# Mutating an antibody Fv against sporulation protein Cse60

A tyrosine stands out from an acidic helix of sporulation protein Cse60, the target. The starting antibody Fv covers this helix and a neighboring loop flanked by two strands. All structures and binding effects described here are predicted by computation, not measured.

Target sequence: MMKVKLFEESTSEYLEDAINDFLEKEDLLTIEEIKYQVTDIRAGLIFTALMLYEKNDRYYTKDVIDE

Starting Fv: VH: EVQLQQSGAELVKPGASVKLSCKASGYTFTDYAIYWVKQRPGQGPEWIGEIRPKTDKTKFNEKFKSKATLTVDKSSSTAYIQLSSLTSEDSAVYYCSSLIIDYRRPTLNAYWGQGTTLTVSS VL: DVVMTQTPKFLLVSAGDRVTITCKASQSIYKDIAWYQQKPGQSPKLLIYYADVRHTGVPDRFTGSGYGTDFTFTISAVQAEDLAVYFCQQYLKSQRTFGGGTKLEIK

Numbering is sequential along each chain rather than by an antibody scheme. Binder residues are marked VH or VL; unmarked residues belong to the target.

## VH R52L and VH K57L

In CDR-H2, VH Arg52 forms a salt bridge with Glu9 and lies against Tyr14, while VH Lys57 pairs with Asp21. The calculation disfavors the mutant, leaving the starting design as the running best. VH Leu52 finds no stable contact and VH Leu57 rests on Asp17. Leucine probably cannot compensate for the lost charge pairing on this acidic surface.

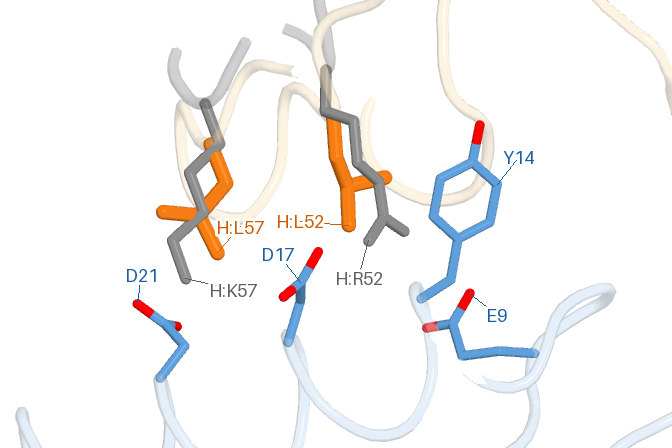
VH R52L and K57L near Glu9, Tyr14, Asp17 and Asp21, with old side chains gray, new ones orange and target residues blue. Only one of the repeated predictions is pictured each time, with dashes for its possible hydrogen bonds; some don't hold up in repeat predictions, and the text doesn't count them.

## VL Y50H and VL S94Q

VL Tyr50 in CDR-L2 hydrogen-bonds to Asp40 and covers Arg42, Ala43 and Gly44. VL Ser94 in CDR-L3 touches Glu13 and Tyr14. This pair is favored and becomes the running best.

The smaller VL His50 preserves the Asp40 bond, and VL Gln94 adds a backbone hydrogen bond with Glu13, which may explain the gain. VH Arg52 also switches from Glu9 to Asp17, whose salt bridge with VH Lys59 disappears.

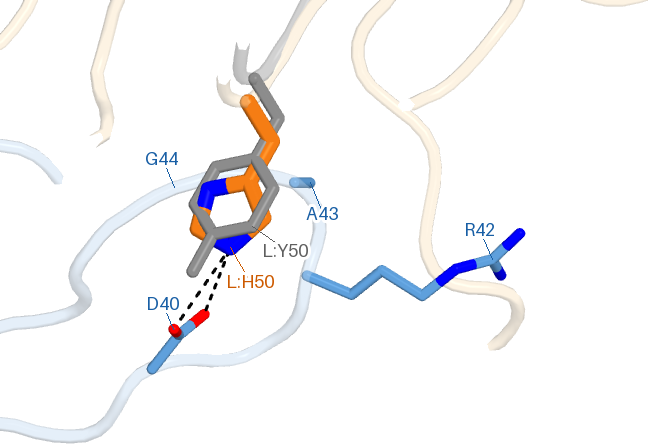
VL Y50H with Asp40, Arg42, Ala43 and Gly44.

## VL Y30R and VL L92T

VL Tyr30 in CDR-L1 hydrogen-bonds to Asp40 and packs against Leu45. VL Leu92 in CDR-L3 grazes Thr11, Glu13, Leu45 and Phe47. The calculation strongly disfavors replacing them. VL Arg30 keeps only Leu45, and VL Thr92 only brushes Thr11. Poorer nonpolar cover of Leu45 and Phe47 is a plausible cause.

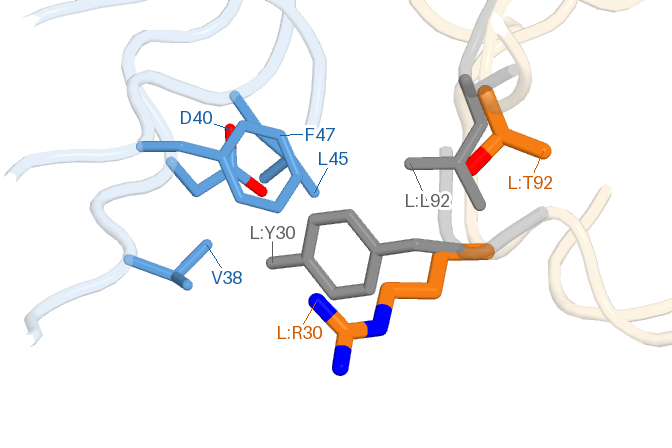
VL Y30R and L92T with Asp40, Leu45 and Phe47.

## VH E50Q and VH I101F

VH Glu50 in CDR-H2 hydrogen-bonds to Tyr14 and packs against it, while VH Ile101 in CDR-H3 lightly touches Ser10, Ile41 and Ala43. The mutant is heavily disfavored. Its position on the target cannot be modelled reliably, so contacts offer no explanation. Glutamine may be a weaker acceptor for the tyrosine hydroxyl, or phenylalanine may crowd the loop.

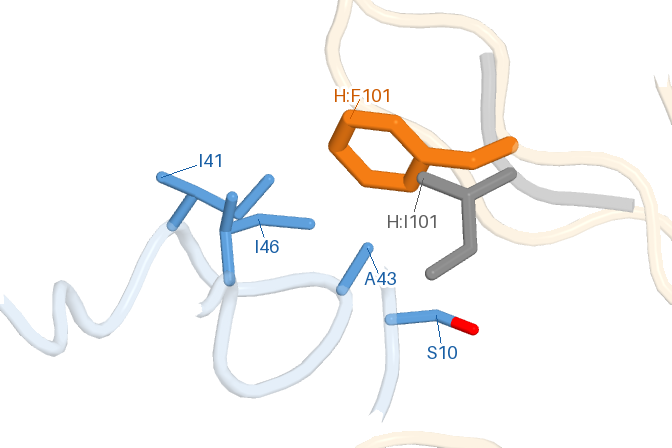
VH I101F with Ser10, Ile41, Ala43 and Ile46.

## VL L92S and VL K93R

VL Leu92 skims Leu45 and Phe47, among others, and its CDR-L3 neighbor VL Lys93 skims Thr11, Ser12 and Glu13. Here the result is unfavorable. VL Ser92 loses both hydrophobic partners, VL Arg93 gains no firm contact, and VL Tyr91 loses its hydrogen bond to the Ala43 backbone. As with threonine, a small polar residue at VL 92 may loosen this edge.

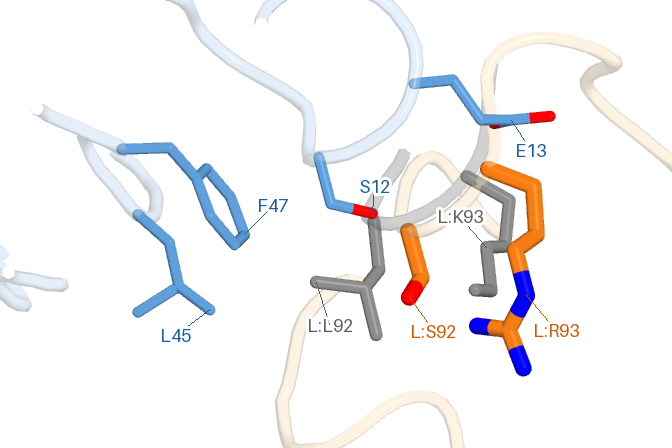
VL L92S and K93R with Ser12, Glu13, Leu45 and Phe47.

## VH E50V and VL Y30G

These mutations replace the hydrogen-bond partners of Tyr14 and Asp40, respectively; VL Tyr30 also covers Leu45. The calculation disfavors them by a wide margin and yields no dependable pose. Valine cannot hydrogen-bond through its side chain and glycine has none, so both halves of the site probably suffer.

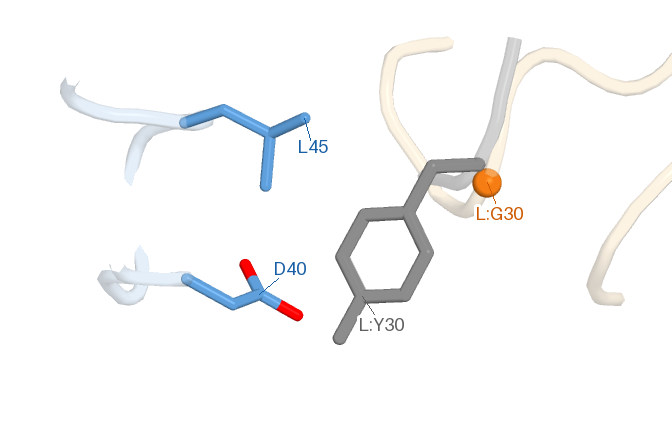
VL Y30G with Asp40 and Leu45.

## VH P106S and VL H50I

VH Pro106 in CDR-H3 sits against Ile41, and VL His50 bonds to Asp40 while touching Arg42 and Ala43. This combination is strongly disfavored, and its binding mode is uncertain. Serine may make CDR-H3 too flexible, and isoleucine offers Asp40 no hydrogen-bond donor.

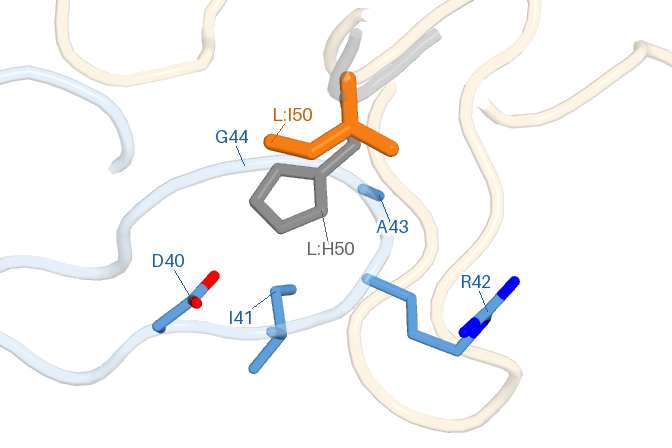
VL H50I beside the segment from Asp40 to Gly44.

## VH R52Y and VH I101P

VH Arg52 contacts Tyr14 and pairs with Asp17, whereas VH Ile101 sits loosely by Ser10, Ile41 and Ala43. The calculation comes out firmly against the mutant, disfavoring it by a large amount.

VH Tyr52 hydrogen-bonds to Glu9 and still touches Tyr14, but the salt bridge is gone. VH Pro101 only grazes Ala43, and VH Pro106 leaves Ile41. The lost charge and a distorted CDR-H3 could both contribute.

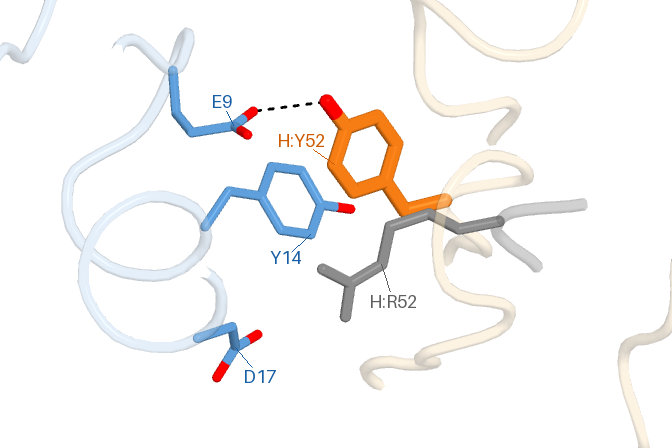
VH R52Y with Glu9, Tyr14 and Asp17.

## VH Y103V and VL K93R

VH Tyr103 in CDR-H3 packs against Ile41 and Ile46, and VL Lys93 makes only glancing contacts around Glu13. The calculation favors this mutant, which takes over as the running best.

VH Val103 retains both isoleucines, VH Ile101 now reaches Ile46, and VL Arg93 forms a salt bridge with Glu13. A compact aliphatic side chain seems to suit this hydrophobic patch. The bridge was absent when VL K93R accompanied VL L92S, suggesting that it depends on its surroundings.

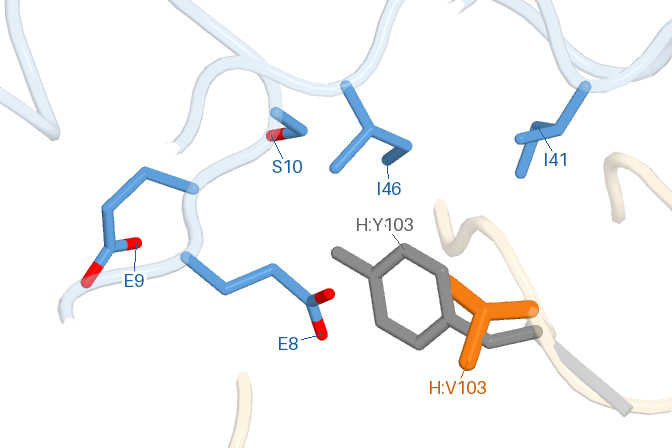
VH Y103V with Glu8, Glu9, Ser10, Ile41 and Ile46.

## VH E50D and VL R93S

VH Glu50 bonds to and packs against Tyr14, and VL Arg93 pairs with Glu13. Shortening both is disfavored. VH Asp50 keeps the hydrogen bond without the packing, VL Ser93 cannot form the salt bridge, and VH Lys57 loses its bridge to Asp21. Weaker charge pairing along the helix is a likely cause.

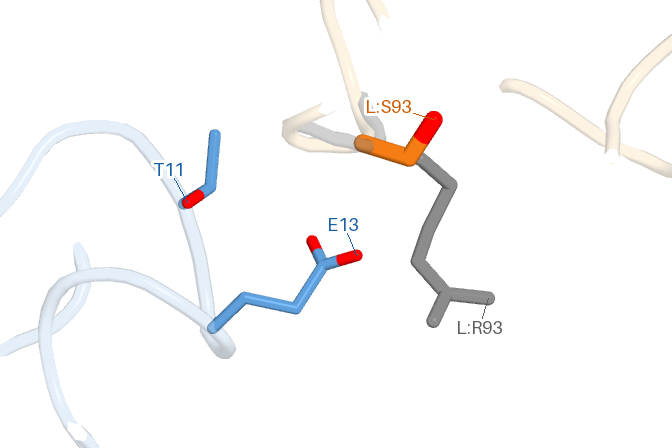
VL R93S with Thr11 and Glu13.

## VH Y32N and VL D32V

VH Tyr32 in CDR-H1 has no lasting target contact. VL Asp32 in CDR-L1 touches Gly44 and hydrogen-bonds to the Leu45 backbone. The pair is favored by the calculation, and both mutations are carried forward.

VH Asn32 remains out of contact, while VL Val32 packs against Leu45. VL Tyr30 lets go of Asp40, and VL His50 now packs against it. Trading a charge for a nonpolar group beside Leu45 may help, although neither mutation is tested alone.

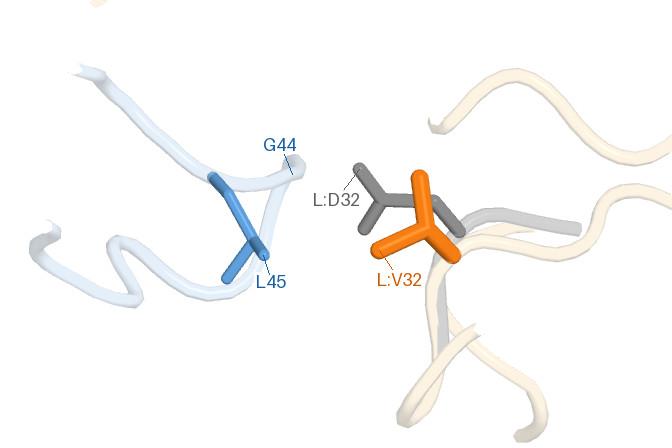
VL D32V with Gly44 and Leu45.

## VH I101L and VL Y49F

VH Ile101 rests on Ile46, and the framework residue VL Tyr49 rests on Ala43. The calculation is essentially indifferent, so the running best stands. VH Leu101 also reaches Ile41, Ala43 and Gly44, and VL Phe49 keeps Ala43. Both mutations preserve nonpolar packing, and the extra contacts bring no evident benefit.

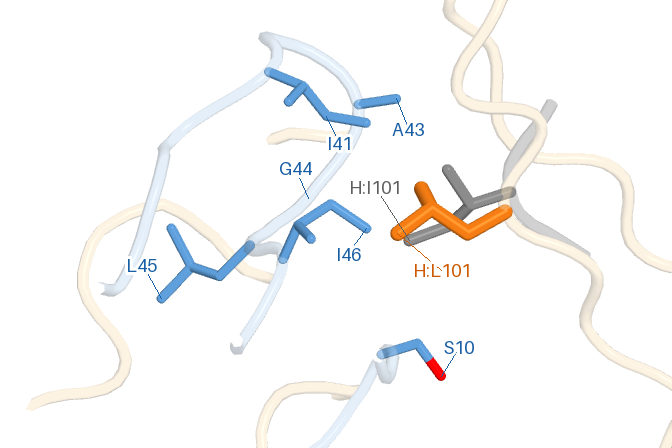
VH I101L with Ile41, Ala43, Gly44 and Ile46.

## VH L108S and VL Q94K

VH Leu108 in CDR-H3 just brushes Ala43. VL Gln94 contacts Glu13 and Tyr14 and makes the backbone hydrogen bond with Glu13. This mutant is sharply disfavored.

VH Ser108 gains a hydrogen bond to the Ala43 backbone and VL Lys94 adds a salt bridge with Asp17, but VH Ile101 leaves Ile46 and VL His50 no longer packs against Asp40. The contacts do not explain so large a drop; the leucine may help shape CDR-H3.

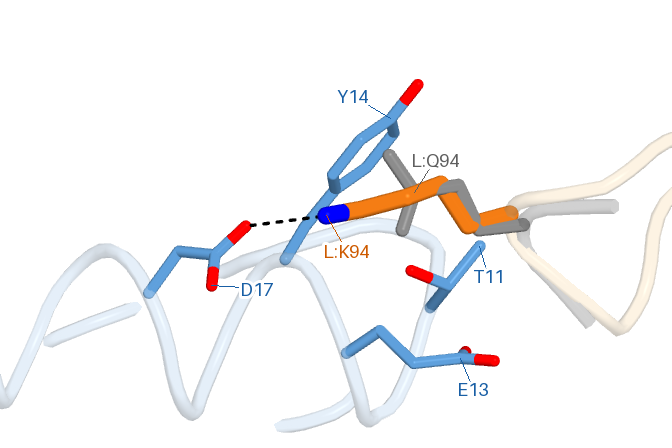
VL Q94K with Thr11, Glu13, Tyr14 and Asp17.

## VH R52F and VL V53D

VH Arg52 engages Tyr14 and Asp17, while VL Val53 in CDR-L2 is at the fringe of Arg42. The calculation disfavors the exchange. VL Asp53 gains a salt bridge with Arg42, but VH Phe52 has no persistent contact. As with leucine and tyrosine, an uncharged residue at VH 52 seems a poor match for the acidic helix.

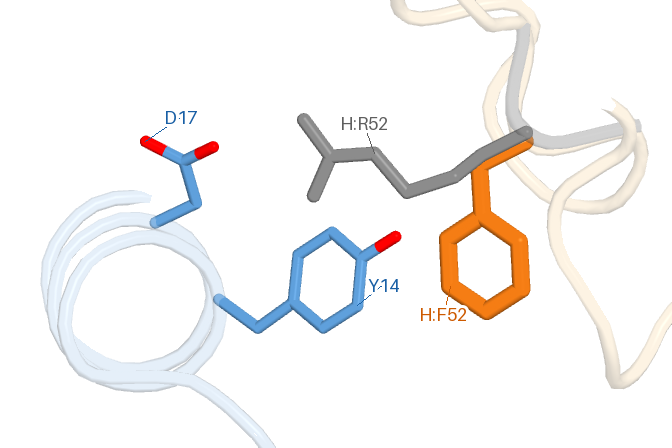
VH R52F with Tyr14 and Asp17.

## VL Y91F and VL R93E

In CDR-L3, VL Tyr91 packs against Ala43 and hydrogen-bonds to its backbone, and VL Arg93 pairs with Glu13. The mutant is disfavored relative to the running best. Lacking the hydroxyl, VL Phe91 loses that bond and shifts to Gly44. VL Glu93 places a negative charge beside Glu13, which probably repels it.

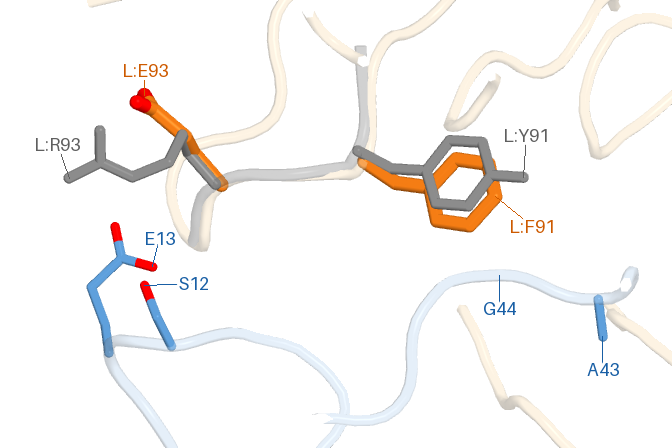
VL Y91F and R93E with Ser12, Glu13, Ala43 and Gly44.

## Overall best design and preferences of the target

The best design carries VH Y32N and Y103V with VL D32V, Y50H, K93R and S94Q. The calculation favors it strongly over the start and models its interface with confidence.

Final Fv: VH: EVQLQQSGAELVKPGASVKLSCKASGYTFTDNAIYWVKQRPGQGPEWIGEIRPKTDKTKFNEKFKSKATLTVDKSSSTAYIQLSSLTSEDSAVYYCSSLIIDVRRPTLNAYWGQGTTLTVSS VL: DVVMTQTPKFLLVSAGDRVTITCKASQSIYKVIAWYQQKPGQSPKLLIYHADVRHTGVPDRFTGSGYGTDFTFTISAVQAEDLAVYFCQQYLRQQRTFGGGTKLEIK

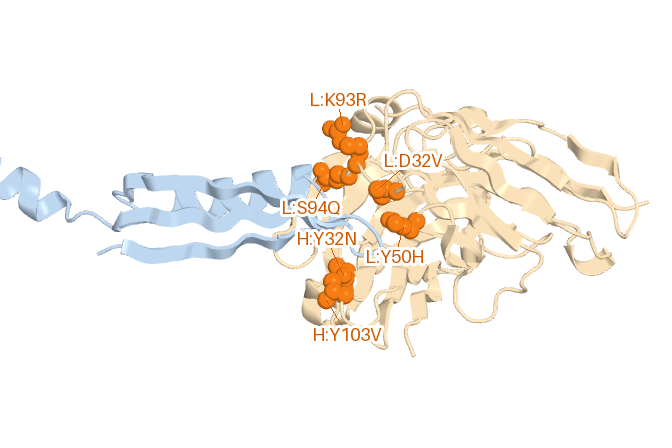
The final complex, with the target pale blue, the binder pale orange and side chains that differ from the start as orange spheres.

Because the mutations come in pairs, preferences at single positions are inferences. Along the helix, the predictions favor VH Glu50 as a hydrogen-bond acceptor for Tyr14, with VL Gln94 packed alongside. They also favor long basic side chains facing the acids: VH Arg52 at Asp17, VH Lys57 at Asp21 and VL Arg93 at Glu13.

Around the loop, they favor nonpolar packing: valine at VH 103, isoleucine or leucine at VH 101, and VH Pro106 against the Ile41 and Ile46 patch, with VL Tyr30, Val32 and Leu92 near Leu45. VL His50 and VL Tyr91 supply hydrogen bonds to Asp40 and the Ala43 backbone, and VL 49 accepts tyrosine or phenylalanine.

The predictions argue against neutralizing VH 50 or VH 52, placing an acid beside Glu13, or shrinking VL Tyr30, VL Leu92 or VH Leu108. A new salt bridge is not enough to improve predicted binding when established packing is lost with it.